The target was a DUF3168 domain-containing protein from Xanthomonadaceae.

Target sequence: MIETIIQSLLTAQPALAGGQVYTDVLPDPVQSPYITHRYLGGELGMTFRGPDGSEAGSVQIDCWAESAGEATTLALQVYKRLSEQNTDFAASSIRRLPSAYDLNTKLHRVSWEVAITIAIAIDQEEQS

Starting minibinder: MKDFSKEEVLEILKRLLGFDASPKGISEEMVRLFRKDFEELSDEELEEMFKDDEELAEILKKN

Predicted complex (target, then binder):
């Protein structure tokens, strides 16, 4: 659920990274720039449900590019998209993680950790 | 290589993100990490990033 919402948000028009947004498996070969995201439901992999049926969890979003400027620009685009979207979920916290450079792929990474709350439609629907 | 103050980085982020976000949405660690990233960018990369905002262009010019 959270991963699907993130995927849809980042690939909505205009798609970020040209639509190169992945969760677990990268194409081989993968072209930069691209975005990866993964659910941070590790050892404590808790998704909290409120009394109103809302669901909360965390996602790591990594922006990969061949230059630091490209990775930074992509990360700002991700942040803006997360901050402006308020229809299906709320980003209650968007935390910047340290940048990195991967020596194997020779790509720069700029990353976010995002606390997501989504509203699950539990209320009964009335046919009008 | 530029050397932006923390206040300048906060202003840069507010303007690039296109909203008057509460400062509670931009953490001190976010400012620190973007400051480091911006300082490592080339002049050409910064000029492209800041081109659409006159105040950002002034910040870049001062630095």
């Amino acid at each position: 659920m959270i991963e699907t919402i993130i995927q849809s948000l980042l690939t909505a028009q205009p798609a970020l990274a040209g639509g190169q947004v992945y969760t677990d498996v990268l194409p081989d070969p993968v072209q930069s720039p691209y975005i990866t995201h993964r659910y941070l439901g590790g050892e404590l992999g808790m998704t909290f449900r409120g009394p109103d049926g809302s669901e909360a969890g965390s996602v790591q979003i990594d922006c990969w590019a061949e230059s630091a400027g490209e990775a930074t620009t992509l990360a700002l685009q991700v942040y803006k998209r997360l901050s402006e979207q308020n229809t299906d979920f709320a980003a209650s916290s968007i935390r910047r993680l340290p940048s990195a450079y991967d020596l194997n792929t020779k790509l720069h990474r700029v990353s976010w950790e995002v606390a997501i709350t989504i509203a699950i439609a539990i209320d009964q629907e009335e046919q009008s | 290589m530029k050397d932006f103050s923390k206040e300048e980085v906060l202003e840069i982020l507010k303007r690039l993100l296109g909203f008057d976000a509460s400062p509670k949405g931009i953490s001190e660690e976010m400012v620190r990490l973007f400051r480091k990233d911006f300082e490592e960018l080339s002049d050409e990369e910064l000029e492209e990033m800041f081109k659409d905002d006159e105040e950002l262009a002034e910040i870049l010019k001062k630095n």

All structures and binding outcomes here were computed predictions, untested by experiment.

## Variant 1

The binder swaps were M to D at position 30 and D to L at 37. M30 had rested on target Y79, R96 and W112, while D37 had a salt bridge to R96 and a hydrogen bond to S99. Predicted binding was reduced. In a shifted pose, D30 touched only Y79, and L37 met target T72, L76, R96 and W112. The new packing probably could not repay the lost methionine contacts and salt bridge.

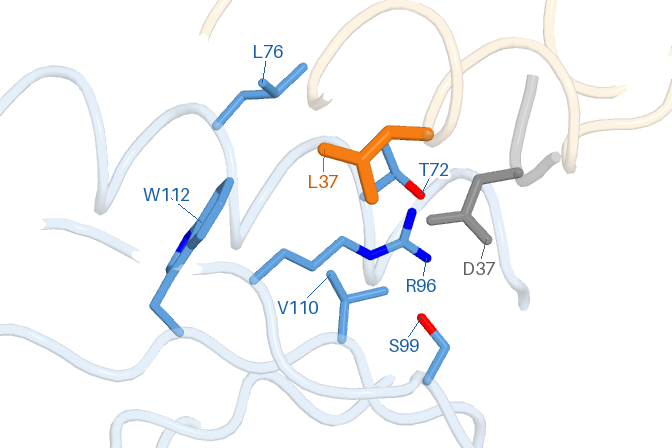
D to L at position 37 (old side chain gray, new orange), with target T72, L76, R96, S99 and W112 in blue. The close-ups each come from a single predicted structure, whose polar contacts are dashed; some don't hold up in repeat predictions, and the text doesn't count them.

## Variant 2

This variant combined L to I at position 16, L to P at 33, F to Y at 34 and L to Y at 41. L16 had grazed target L76, L33 had covered R96 through P98, F34 had met T72, L76, R96 and W112, and L41 had touched A68 and G69. The predicted loss was large, with no reliable pose. Proline may have disrupted the binder's third helix.

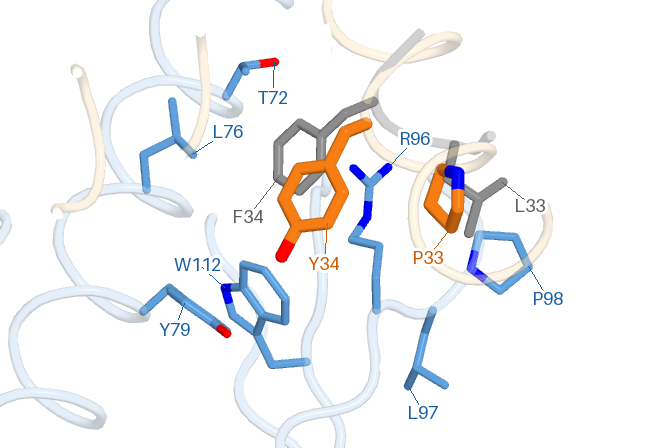
F to Y at position 34 and L to P at 33, overlaid on the earlier pose near target L76, R96, P98 and W112.

## Variant 3

F to Y at position 34 returned, with E to L at 45. F34 had occupied the patch around target W112, and E45 had hydrogen-bonded to the target's G69 backbone. The pair was predicted to be strongly deleterious, leaving the pose uncertain. Burying a hydroxyl or losing that hydrogen bond could explain it.

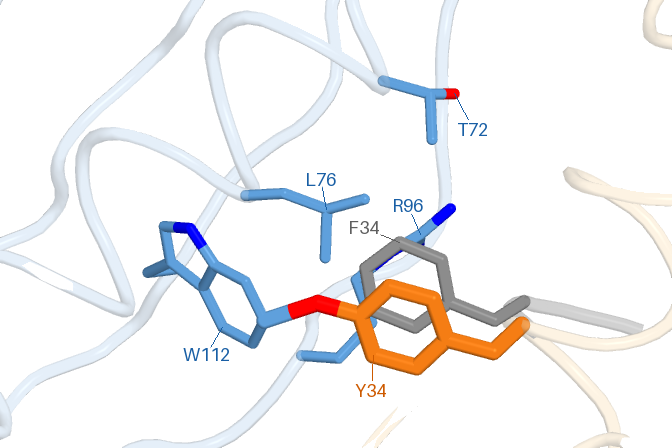
F to Y at position 34, with target T72, L76, R96 and W112.

## Variant 4

F to M at position 19 and S to L at 22 replaced residues without steady target contacts. Predicted binding improved, and both swaps were kept. M19 reached target E84, while L22 found no steady partner. Binder L17 gained a backbone hydrogen bond to target K80, and binder P23 met Y79, suggesting that this stretch fitted more closely.

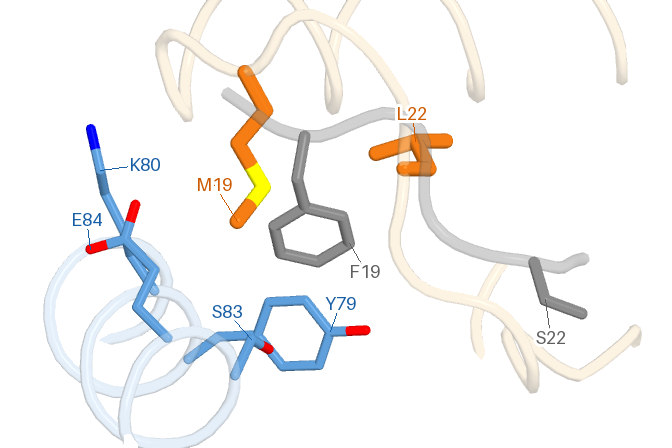
F to M at position 19 and S to L at 22, with target Y79, K80 and E84.

## Variant 5

Next came L to G at position 13 and P to L at 23. L13 had brushed target L76, and P23 had leaned on Y79. The swaps were predicted to destabilize the complex severely, and no dependable pose emerged. Glycine may have loosened the binder's first helix.

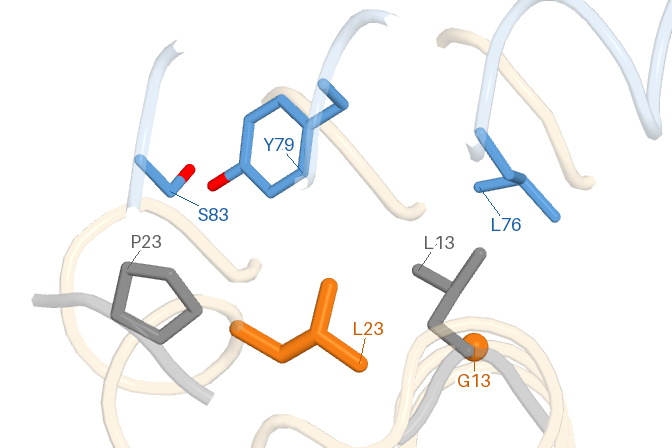
P to L at position 23 and L to G at 13, overlaid on the earlier pose near target L76 and Y79.

## Variant 6

The swaps were L to A at position 17, M to I at 30, F to V at 38 and L to D at 41. L17 had engaged target L76, Y79 and K80; M30 had met Y79, R96 and W112; F38 had grazed T72; and L41 had covered A68 and G69. Predicted binding was sharply reduced. The binder could not be placed reliably, perhaps because shorter or charged side chains removed too much hydrophobic packing.

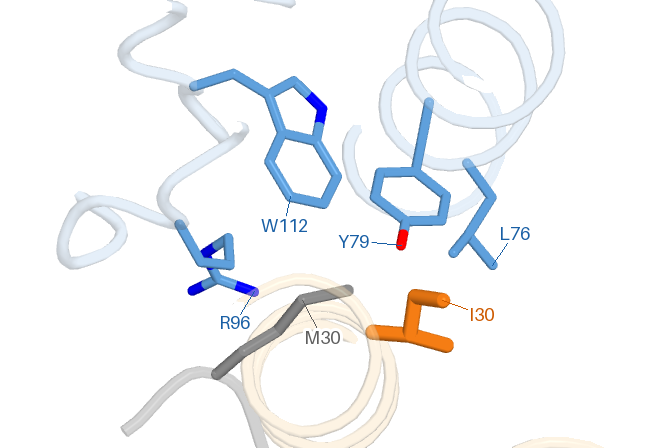
M to I at position 30, overlaid on the earlier pose near target Y79, R96 and W112.

## Variant 7

G to Q at position 18 joined P to W at 23, M to W at 30 and L to S at 41. G18 had skimmed target K80, P23 and M30 had shared Y79, and L41 had covered A68 and G69. The set was predicted to be very harmful. No pose was convincing, possibly because the tryptophans crowded the area around Y79.

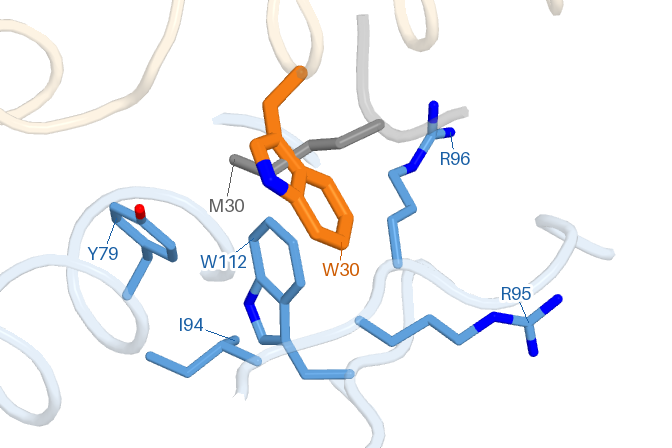
M to W at position 30, with target Y79, R96 and W112.

## Variant 8

This variant carried L to H at positions 17 and 33, F to R at 38 and E to D at 45. The old residues' target partners included L76, P98, T72 (lightly) and G69, respectively. A large predicted loss followed, without a trustworthy pose. Polar replacements probably suited the hydrophobic contacts poorly.

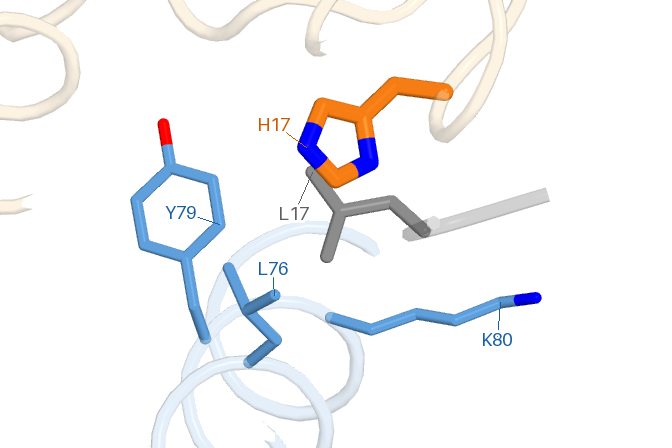
L to H at position 17, overlaid on the earlier pose near target L76, Y79 and K80.

## Variant 9

The swaps were P to V at position 23, I to M at 26, L to M at 41 and A to M at 57. P23 and, faintly, I26 had touched target Y79, L41 had covered A68 and G69, and A57 had no steady partner. The combination was predicted to be beneficial and became the best design so far.

M26 settled against Y79, and M41 added target T72, while V23 and M57 made no steady contact. Binder L22 gained a backbone hydrogen bond to Y79 and took over packing against target K80 from L17. Methionine's flexible reach plausibly helped, though no swap was tested alone.

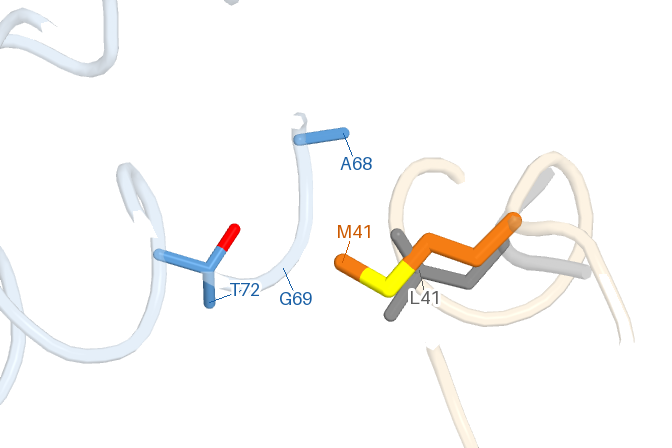
L to M at position 41, with target A68, G69 and T72.

## Variant 10

K to E at position 6 came with G to K at 25, V to I at 31 and E to N at 39. Only G25 had even grazed the target, at Y79. The result was a predicted gain, and all were carried forward. K25 brushed target Y79 and S83, and the others still lacked steady partners, so contacts did not explain the gain.

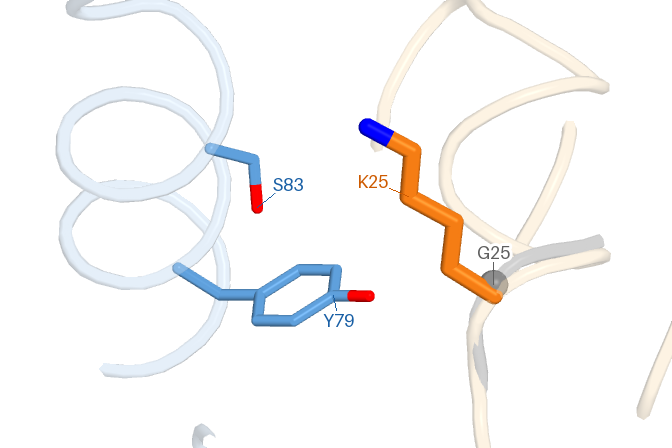
G to K at position 25, with target Y79 and S83.

## Variant 11

L to W at position 22 was paired with L to F at 33. L22 had engaged target Y79 and K80, and L33 had lain against R96 and P98. Predicted binding was greatly reduced. Those contacts survived, and W22 added target S83 and E84, but binder L17 lost its backbone hydrogen bond to K80. The bulkier rings may have strained the fit despite touching more surface.

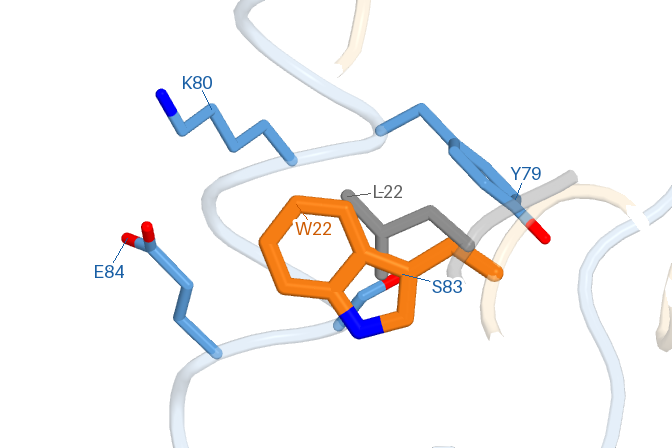
L to W at position 22, with target Y79, K80, S83 and E84.

## Variant 12

This variant used M to L at position 26, M to D at 30, D to Y at 37 and E to W at 45. Both methionines had touched target Y79, D37 had bonded to R96 and S99, and E45 to the A68 and G69 backbone. The swaps were predicted to be highly deleterious. The pose was unresolved, plausibly because both acidic anchors vanished while a charge entered a hydrophobic site.

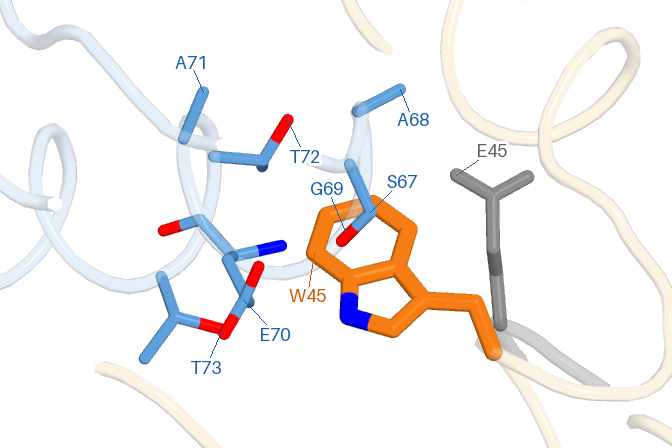
E to W at position 45, overlaid on the earlier pose near target S67, A68 and G69.

## Variant 13

L to F at position 17 accompanied L to Y at 33, F to Y at 38 and E to L at 45. On the target, L17 had met L76, Y79 and K80; L33, R96 and P98; F38, T72; and E45, S67 through G69. The complex was predicted to be strongly destabilized, with no credible pose. Aromatic crowding and lost glutamate hydrogen bonds were both possible causes.

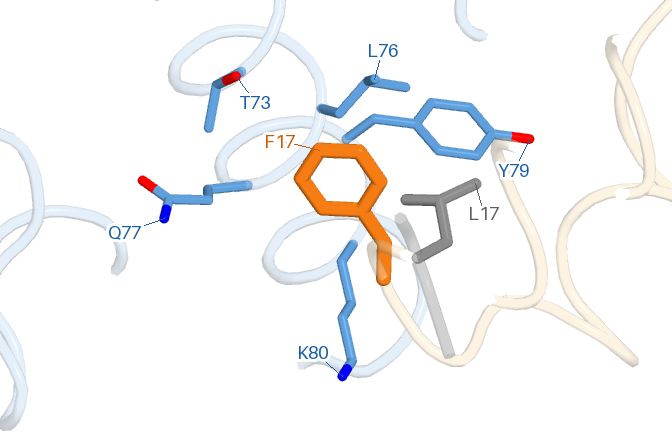
L to F at position 17, with target L76, Y79 and K80.

## Variant 14

M to E at position 26 and E to Q at 45 replaced the partners of target Y79 and of S67 through G69, respectively. The predicted loss was large. E26 had no steady contact, and Q45 only grazed S67 and G69. Binder L17 and L22 also lost their backbone hydrogen bonds to the target. Glutamate probably suited the tyrosine ring poorly, while neutral glutamine may have been less attracted to the start of the target helix.

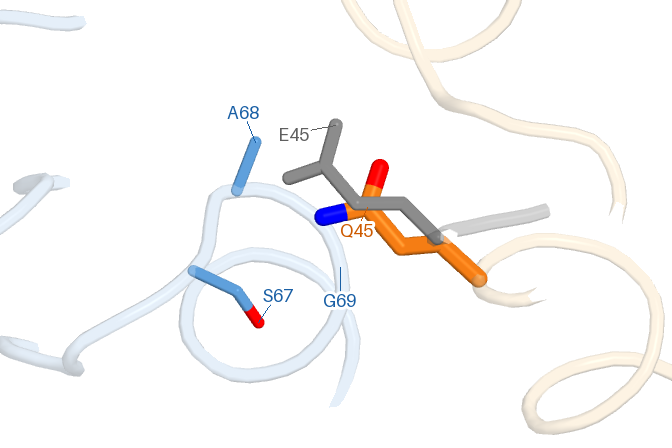
E to Q at position 45, with target S67, A68 and G69.

## Variant 15

The swaps were L to Q at position 16, L to D at 22, M to T at 30 and L to Y at 33. L16 had touched target L76; L22, Y79 and K80; M30, Y79, R96 and W112; and L33, R96 and P98. Together they were predicted to be harmful. Q16 and Y33 kept their partners, but D22 lost K80. T30 hydrogen-bonded to the R96 backbone yet no longer reached Y79 or W112, so lost packing likely outweighed the new bond.

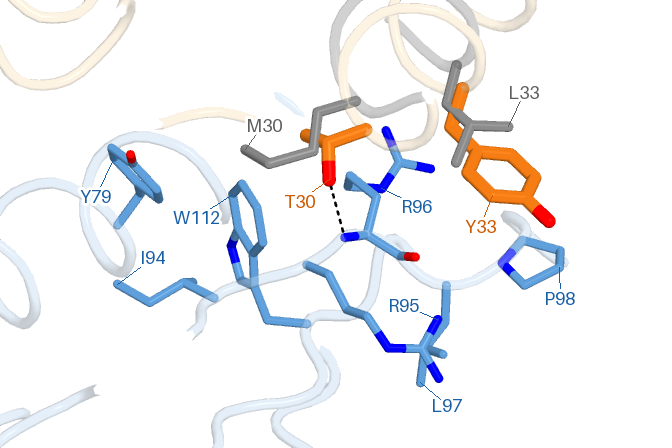
M to T at position 30 and L to Y at 33, with target Y79, R96, P98 and W112.

## Variant 16

A to K at position 21 came with M to F at 26. A21 had no steady contact, and M26 had rested on target Y79. Predicted binding was reduced. K21 found no partner and F26 kept Y79, but binder L22 lost its hold on Y79 and K80. The rigid ring may have displaced that neighboring segment.

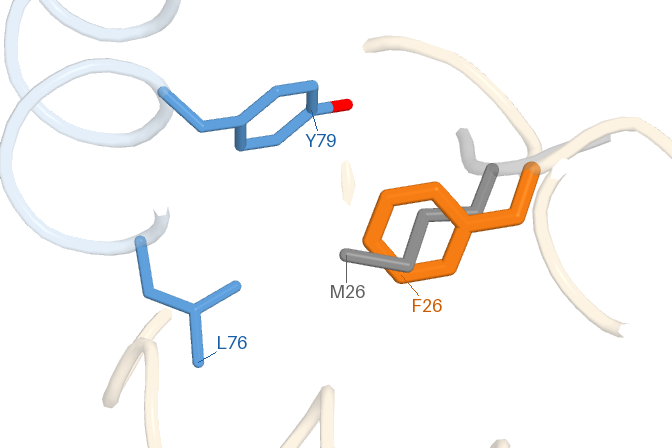
M to F at position 26, with target L76 and Y79.

## Final design

Variant 10, which included the swaps from variants 4 and 9, was the best overall. Its predicted binding was greatly improved over the start, with a confidently modelled interface.

Final sequence: MKDFSEEEVLEILKRLLGMDALVKKMSEEMIRLFRKDFNEMSDEELEEMFKDDEELMEILKKN

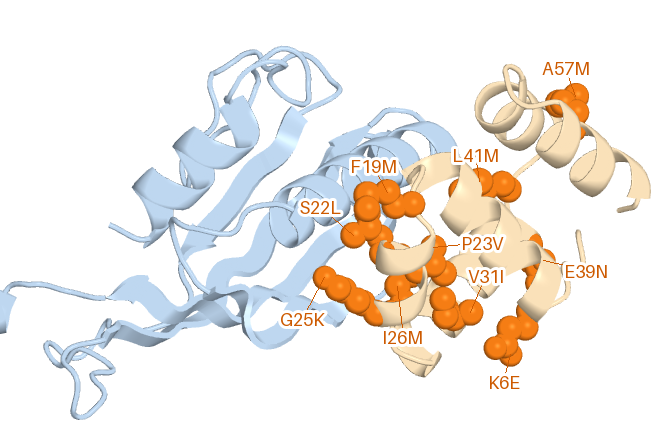
The final complex, with the target pale blue, the binder pale orange and side chains changed from the start as orange spheres.

## What the predictions favored

The predictions favored a hydrophobic binder face along the target helix from A68 to K80. Binder L13, L16 and L17 covered target L76, while L17, L22 and M26 gathered around Y79, and F38, M41 and M49 met T72. Binder M30 and F34 bridged from that helix to target R96 and W112, with L33 beside R96 and P98. Flexible methionine suited positions 26, 30 and 41.

Polar anchors framed this face. An aspartate at binder position 37 paired with target R96 and S99, and a glutamate at 45 capped the target helix at A68 and G69. Binder L17 and L22 made backbone hydrogen bonds to target K80 and Y79, respectively.

The predictions disfavored removing either acid, adding aromatic bulk at 17, 22, 26, 30 or 33, or using tyrosine at 34. They also disfavored small or polar residues on the hydrophobic face and helix breakers at 13 or 33. Because swaps always came in groups, each of these preferences remained an inference.